Mutations of a nanobody against a secreted protein

The surface covered by the starting nanobody was formed mainly by β-strands of its target, a secreted protein, together with the edge of a helix. The target sequence may represent only one domain of that protein.

Target sequence: MTKLHTLMLTGCLLALSPLASAETVNLTNSADGANRDAGIAAVKKKLQDACTDRKGSPDAASFEVVFEKTSENPNVPKPYYVDGKMKCELPG

Starting nanobody: QVQLVESGGGLVRTGGSLRLSCAASGSDSSSYNFKWYRQAPGLQREWIATIISSGDTFYASSVEGRFTGSRENEETVYLYLNNLEPEDTAVYYCEVLDSRYSLAYWGQGTQVTVSS

Predicted starting complex, target first:
């Protein structure tokens, strides 16, 4: 007569909290630049910094240009204007 | 947080004019960029104008020459709608970008109706 009570109490593994409720926010900002590459780099930096300032993880692949325009006036030192957006995953 | 109020919508005949306003409330409004969008029934929201903190203004080709954006002060912008046509009928929305926090806020919209 053998009673085998297998106690399946293994490791209550607590992937607590950090996975509990990641939250995604859409960040948006603007920048000027001497050219398109400079303006894009500037607005990306603003968005990444805003995300990390919130202790978030920026989703660089989500970056989008929402609006862009370049002045034809040669006297404007930063003639390129851009609005960009980027997703930021916040800790829950 | 930023609170937005659009106003100035209404019913107007073809060829008429309206002035829309957008007032944003906040303690540091010098960082605000404003945009105007509109949404006609059954259509996607359409960008129509951007007014940046310097006062420079950009327009969609569909409204350029007829609409004029201006900045009254750091908290308030206007959109002057001239030579209105029935296809300009839409709810007009203001969006404000608070560049300090990389966040945008939307108003509730104001209805513009252009009758033949």
């Amino acid at each position: 007569m053998t009673k085998l009570h297998t106690l399946m109490l293994t490791g209550c593994l607590l992937a607590l909290s950090p996975l509990a409720s990641a939250e995604t926010v859409n960040l948006t900002n603007s920048a000027d630049g001497a050219n398109r590459d400079a303006g894009i780099a500037a607005v990306k930096k603003k968005l990444q910094d805003a995300c990390t300032d919130r202790k978030g993880s920026p989703d660089a692949a989500s970056f989008e240009v929402v609006f862009e325009k370049t002045s034809e006036n040669p006297n404007v030192p930063k003639p390129y204007y851009v609005d960009g957006k980027m997703k930021c995953e916040l800790p829950g | 947080q930023v609170q937005l109020v659009e106003s100035g919508g209404g019913l107007v005949r073809t060829g008429g004019s309206l002035r829309l306003s957008c007032a944003a409330s906040g303690s540091d409004s010098s960082s605000y960029n404003f945009k105007w969008y509109r949404q006609a029934p059954g259509l996607q929201r359409e960008w129509i104008a951007t007014i940046i903190s310097s006062g420079d203004t950009f327009y969609a080709s569909s409204v350029e020459g007829r609409f004029t954006g201006s900045r009254e002060n750091e908290e308030t912008v206007y959109l002057y709608l001239n030579n209105l046509e029935p296809e300009d009928t839409a709810v007009y929305y203001c969006e404000v970008l608070d560049s300090r926090y990389s966040l945008a806020y939307w108003g509730q919209g104001t209805q513009v109706t252009v009758s033949s």

Residues are numbered sequentially along each chain. The binder's CDR3 loop lay along target Leu27 to Asn29 and reached Arg54 on the helix. CDR1 met Ser30, Tyr81 and Asp83, while CDR2 and the adjoining framework covered Phe67, Lys69 and Tyr81. All structures were computed, and every effect on binding was predicted from those models rather than measured. Each step mutated the incumbent, the best design up to that point, and was compared with it.

1. The model suggested that Phe58Met, Tyr101Trp and Leu103Phe left affinity far lower than before. In the incumbent, CDR2 Phe58 rested against target Phe67, Lys69 and Tyr81. In CDR3, the backbone of Tyr101 hydrogen-bonded to target Arg54, and Leu103 only grazed the surface. The variant could not be placed reliably, so the damage could not be traced to any one mutation, and the starting design was retained.

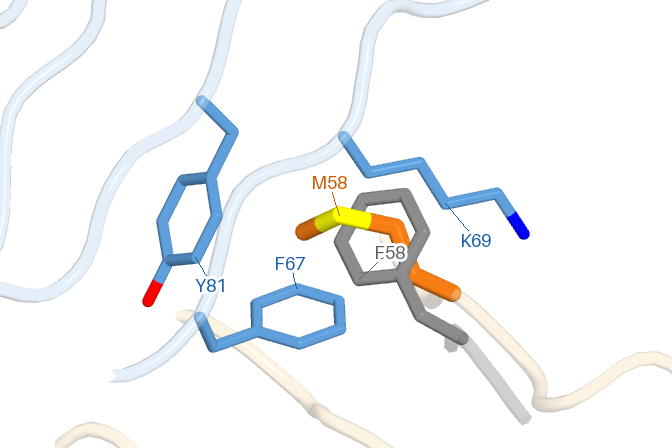
Phe58Met beside target Phe67, Lys69 and Tyr81, with the old side chain gray, the new one orange and target residues blue. Throughout, dashed lines are the polar contacts of just the one model drawn; the text follows the consensus of the predictions, so the two can differ.

2. The binder was changed by Ile52Thr and Ser102Gly, and a severe impairment of binding was predicted. CDR2 Ile52 had lain against target Tyr81. CDR3 Ser102 had touched Leu27 and hydrogen-bonded to Thr28 and Asn29. Threonine offers less hydrophobic surface and glycine loosens a backbone, either of which might have mattered, but no dependable complex emerged to distinguish them. The pair was discarded.

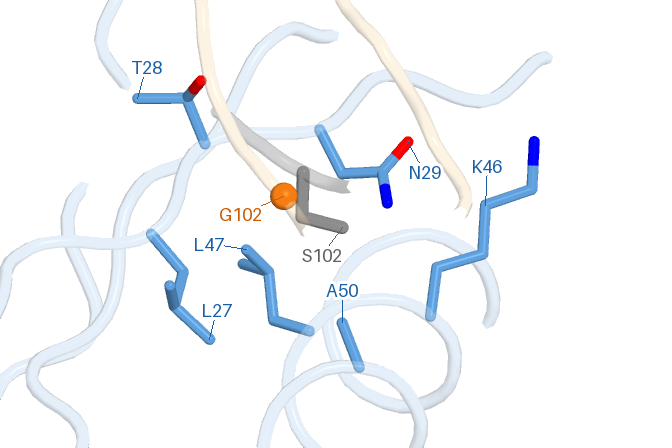
Ser102Gly with target Leu27, Thr28, Asn29 and nearby helix residues.

3. Grafting Ile52Val and Ser99Asn onto the incumbent loosened its predicted grip. Val52 still met target Tyr81, and CDR3 Asn99 kept the backbone bond to Asn29 while adding contact with that residue and a hydrogen bond to Ser30. Elsewhere, binder Lys35 lost its packing against Asp83, and Ser102 its packing against Asn29. These losses may have outweighed the new bond. Neither mutation was kept.

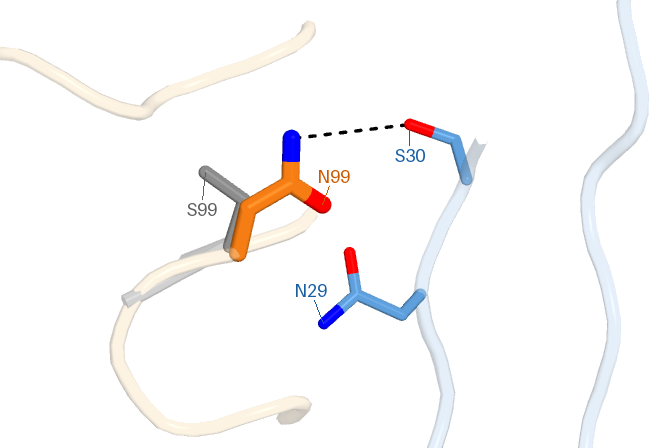
Ser99Asn with target Asn29 and Ser30.

4. Given Ser102Ala, computed binding dropped. Alanine preserved the packing against target Leu27 and Asn29 and the main-chain pairing with Thr28, but it had no hydroxyl to bond with Asn29. In this arrangement of the complex, that hydrogen bond was apparently worth having, and serine stayed.

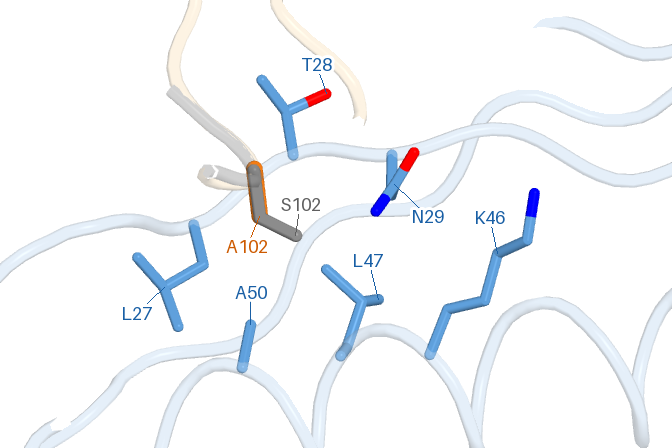
Ser102Ala with target Leu27, Thr28, Asn29 and nearby helix residues.

5. Asn33Ser and Ser99Thr were tried together, and binding fell according to the model. CDR1 Asn33 had hydrogen-bonded to target Ser30 and Tyr81, whereas the shorter serine scarcely reached Tyr81. Thr99 retained the backbone bond to Asn29, and binder Lys35 again lost its packing against Asp83. The shortening at position 33 was a plausible cause, although it was not tested alone. The incumbent stood.

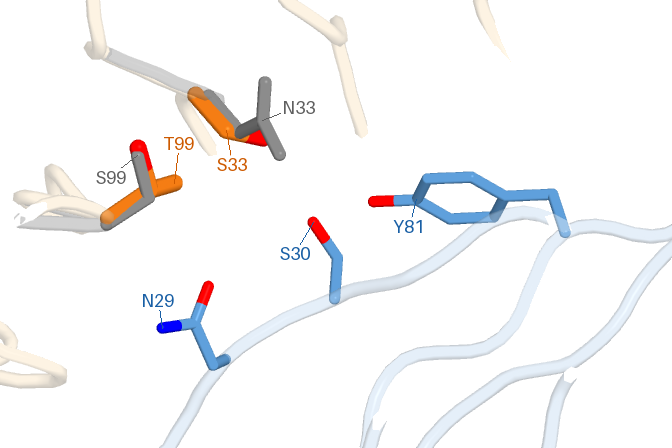
Ser99Thr and Asn33Ser with target Asn29, Ser30 and Tyr81.

6. The model suggested that Asn33Asp lowered affinity. Aspartate kept the hydrogen bond to target Ser30 but lost the one to Tyr81, perhaps because a carboxylate, unlike an amide, cannot donate such a bond. New contacts of binder Thr50 with Tyr81 and of binder Glu64 with Lys69 seemingly did not compensate, and the mutation was set aside.

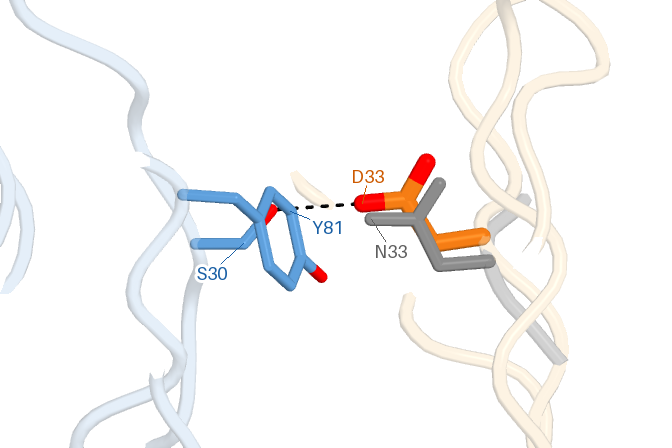
Asn33Asp with target Ser30 and Tyr81.

7. The binder was changed by Asp56Asn, and what followed for predicted binding was enhancement. CDR2 Asp56 had made no persistent contact, but asparagine hydrogen-bonded to target Asp32. A neutral donor presumably suited that acidic neighbor better than another negative charge. The whole binder also shifted. Its Trp47 and Thr50 engaged Tyr81, while Asn33 lost its bond to Ser30, Lys35 its packing against Asp83, and Phe58 its contact with Phe67. This variant became the incumbent.

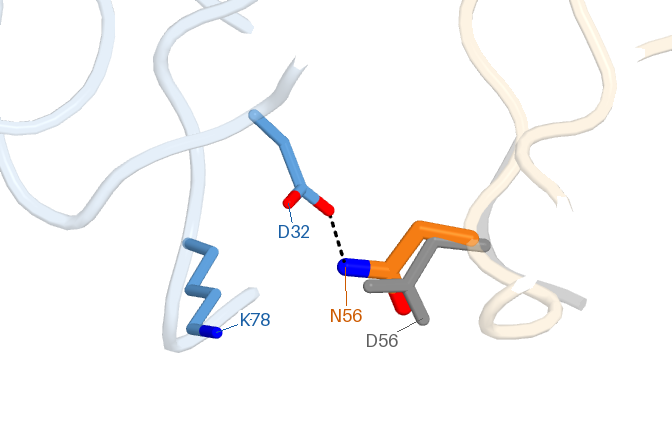
Asp56Asn with target Asp32 and Lys78, the old binder superimposed on the new pose.

8. Grafting Asn33Asp and Ser102Ala onto the incumbent improved its modelled grip. After the shift, Asn33 had merely brushed target Asn29, Ser30 and Lys46, and aspartate now formed a salt bridge with Lys46. Ala102 remained against Leu27 but gave up the hydrogen bonds to Thr28 and Asn29, while binder Ile52 gained contact with Ala31. Each mutation had been unfavorable alone in the earlier pose, which suggested that their value depended on how the binder sat. Both were carried forward, their separate contributions unresolved.

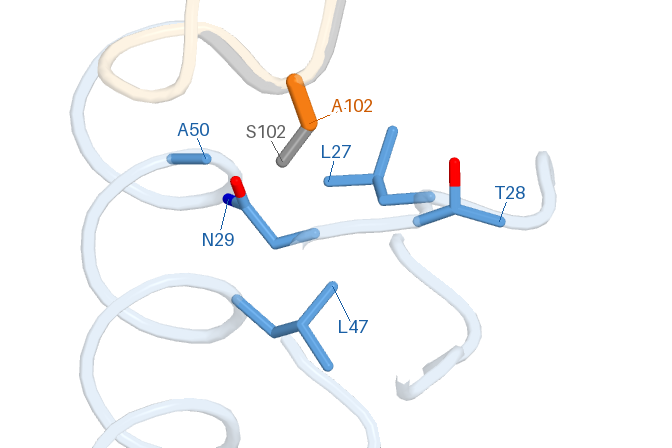
Ser102Ala with target Leu27, Thr28, Asn29, Leu47 and Ala50.

9. Given Ile52Glu and Ala102Arg, predicted binding dropped sharply. Ile52 had covered target Ser30, Ala31 and Tyr81, and Ala102 had sat against Leu27. Both mutations put charges into largely nonpolar contacts, and arginine added considerable bulk. This was a possible explanation only, since the model found no credible placement for the variant. Both were rejected.

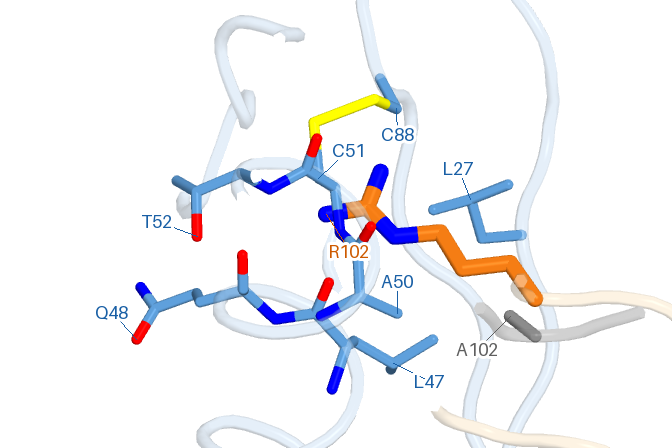
Ala102Arg with target Leu27, Leu47, Ala50, Cys51 and their neighbors, the variant superimposed on the earlier design's pose.

10. Leu103Val was tried, and binding held steady according to the model. Leucine and valine alike made only glancing contact with target Arg54, so trimming this CDR3 side chain probably removed little from the interface. The incumbent kept its leucine.

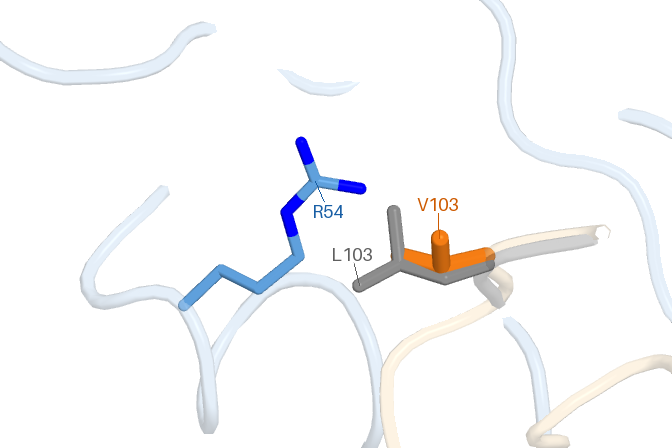
Leu103Val with target Arg54.

11. The model suggested that Tyr101Phe left affinity about where it was. Phenylalanine lay against target Asp53 and Arg54 as tyrosine had, and the backbone bond to Arg54 persisted. The hydroxyl therefore appeared dispensable, but its removal brought no advantage and tyrosine was retained.

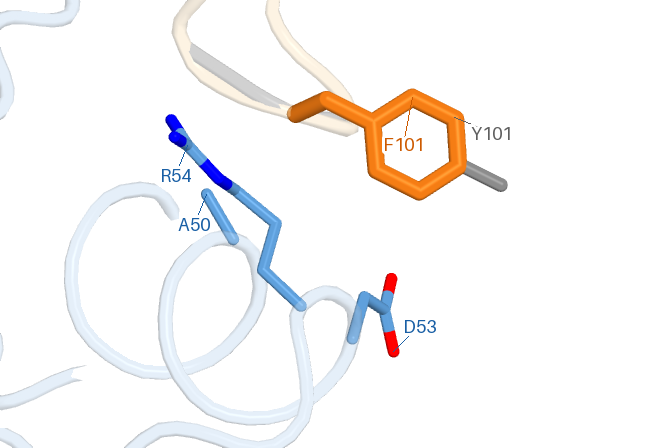
Tyr101Phe with target Ala50, Asp53 and Arg54.

12. The binder was changed by Asp33Thr, Ser99Gln and Leu103Glu, with essentially no net effect on computed binding. Thr33 forfeited the salt bridge to target Lys46, while Glu103 formed one with Arg54 and Gln99 added hydrogen bonds to Asn29 and the Ser30 backbone. Binder Leu97 and Ala102 also gained contacts along that strand, but Ile52 left Ser30 and Ala31, and Tyr59 lost its backbone bond to Lys69. Gains in CDR3 seemed to offset losses elsewhere, and the incumbent was unchanged.

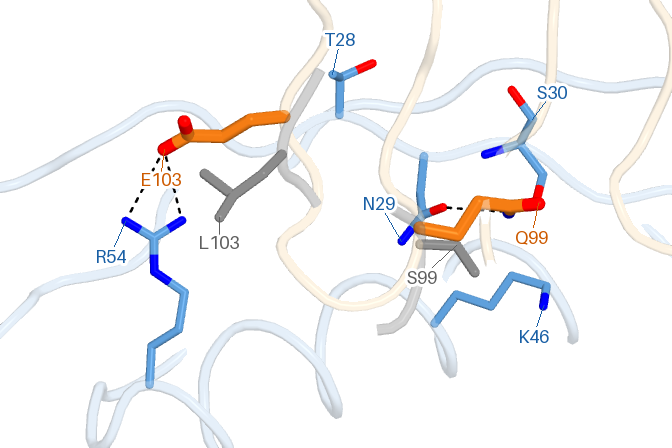
Ser99Gln and Leu103Glu with target Thr28, Asn29, Ser30, Lys46 and Arg54.

13. Grafting Asn56Ile, Phe58Leu and Ala102Phe onto the incumbent greatly loosened its predicted grip. Isoleucine could not reproduce the Asn56 hydrogen bond to target Asp32. Leucine replaced a ring that had spanned Asp32, Ser71 and Pro79 to Tyr81, and phenylalanine enlarged the small residue facing Leu27. Any of these could have contributed, but the modelled complex was too uncertain to tell. None was kept.

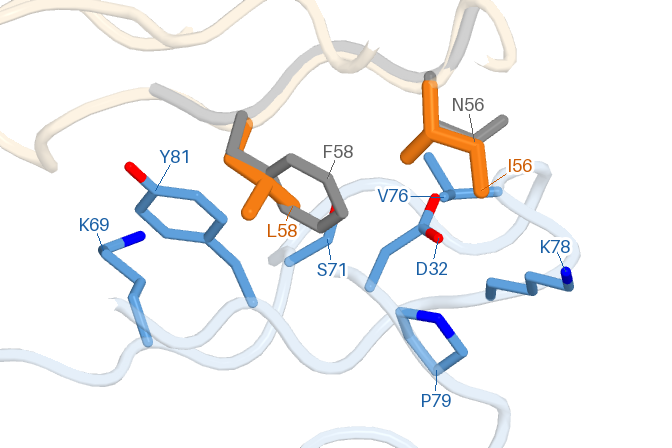
Phe58Leu and Asn56Ile with target Asp32, Ser71, Pro79, Tyr81 and their neighbors, the variant superimposed on the earlier design's pose.

14. Given Asp33Gly, Leu97Gln and Ser99Asn, modelled binding dropped. Gly33 lost the salt bridge to target Lys46. CDR3 Gln97 stayed against Asn29 and added a hydrogen bond to Ser30, while Asn99 bonded to Asn29 in place of the former backbone link. Binder Ala102 gained main-chain pairing with Thr28, but Lys35, Ser54 and Tyr59 lost bonds to Ser30, Asp32 and Lys69, respectively. The new polar contacts apparently failed to repay these losses, and the variant was dropped.

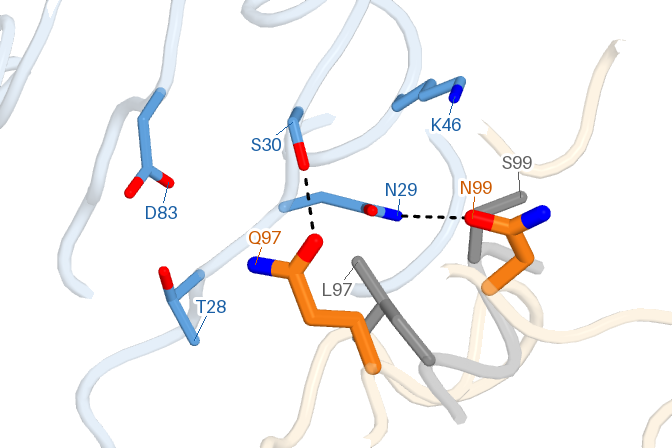
Leu97Gln and Ser99Asn with target Thr28, Asn29, Ser30, Lys46 and Asp83.

15. Ile52Leu, Thr57Pro and Phe58Tyr were tried in CDR2, and binding rose according to the model. Leu52 kept target Ser30 and Ala31 and exchanged Tyr81 for Asp32. Tyr58 covered less of the target than phenylalanine had, but still lay against Asp32 and Tyr81 and now hydrogen-bonded to Asp32 and the Lys78 backbone. Position 57 made no lasting contact before or after, and binder Ser54 lost its bond to Asp32. The new hydroxyl offered an attractive explanation, though improved packing or a stiffer loop could equally have helped. All three entered the incumbent.

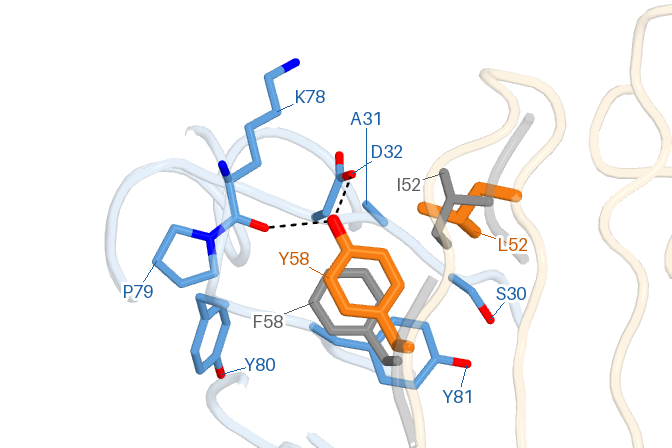
Phe58Tyr and Ile52Leu with target Ser30 to Asp32 and Lys78 to Tyr81.

16. The model suggested that Tyr101Asp left affinity lower than before. The backbone bond to target Arg54 survived, but the packing against Asp53 and Arg54 disappeared, and no salt bridge replaced it. Binder Ser61 and Ala102 gained hydrogen bonds, while Lys35 lost its bond to Ser30, and Tyr59 and Glu64 lost their links to Lys69. Since phenylalanine had been tolerated, the ring was probably what mattered here, and a negative charge near Asp53 may have added to the cost. Tyrosine remained.

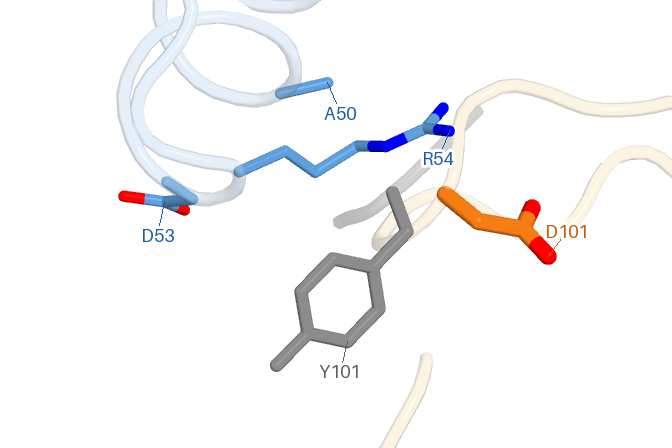
Tyr101Asp with target Ala50, Asp53 and Arg54.

17. The binder was changed by Asn56Tyr and Leu103Trp, and the predicted consequence was impairment. Tyr56 traded the hydrogen bond to target Asp32 for packing against Pro77, while Trp103, like leucine, only skimmed Arg54. The lost bond was the likelier cause, although the two mutations were not separated. Neither was adopted.

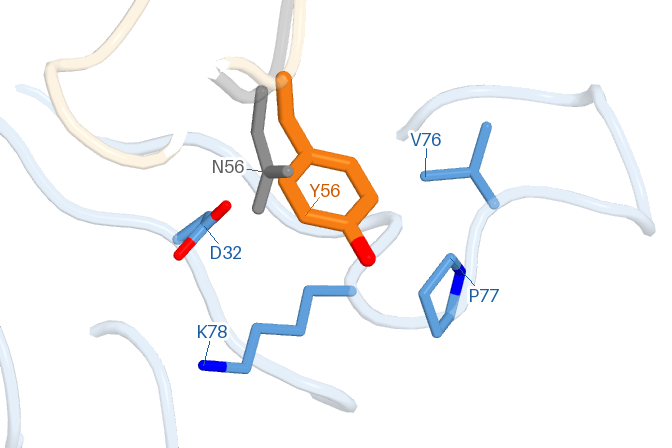
Asn56Tyr with target Asp32, Val76, Pro77 and Lys78.

The best design overall was that of step 15, which carried Asn33Asp, Ile52Leu, Asp56Asn, Thr57Pro, Phe58Tyr and Ser102Ala. Its interface was modelled with confidence, and its predicted binding was far better than that of the starting nanobody.

Final nanobody: QVQLVESGGGLVRTGGSLRLSCAASGSDSSSYDFKWYRQAPGLQREWIATILSSGNPYYASSVEGRFTGSRENEETVYLYLNNLEPEDTAVYYCEVLDSRYALAYWGQGTQVTVSS

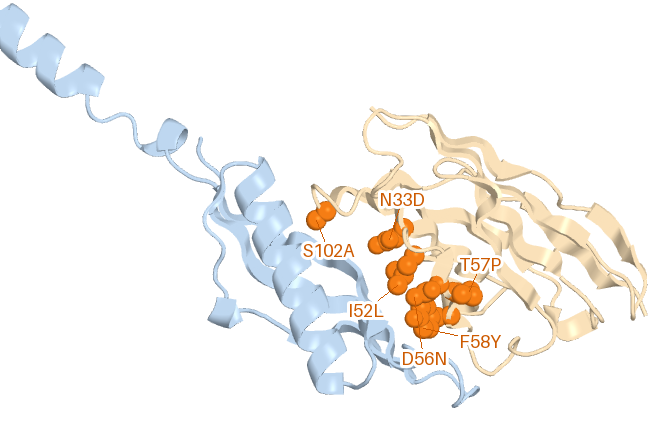
The whole final complex, with the target pale blue, the binder pale orange and side chains that differ from the start as orange spheres.

The predictions favored neutral hydrogen-bond donors facing target Asp32, supplied by binder Asn56 and Tyr58, with Asn56 the only gain shown by a single mutation. They favored aromatic cover for target Tyr81 from Trp47 and Tyr58, supported by Thr50, and an aliphatic residue at position 52 over Ser30 and Ala31. Along the helix, they favored a ring at position 101 against Asp53 and Arg54. A small residue at position 102 faced Leu27, while Leu97 and the backbone of Ser99 held Asn29. Complementary charges completed the final model, pairing binder Asp33, Lys35, Glu64 and Arg100 with target Lys46, Asp83, Lys69 and Asp53, respectively, although aspartate at position 33 appeared useful only after the pose had shifted.

The predictions argued against an acid at position 56 or 101. With less certainty, because the mutations came in groups, they disfavored polar residues at position 52, loss of the ring at 58, hydrophobic or bulky replacements for Asn56, and glycine or large side chains at 102. Position 103 offered little, and extra hydrogen bonds from CDR3 brought no predicted gain when established contacts were lost in exchange.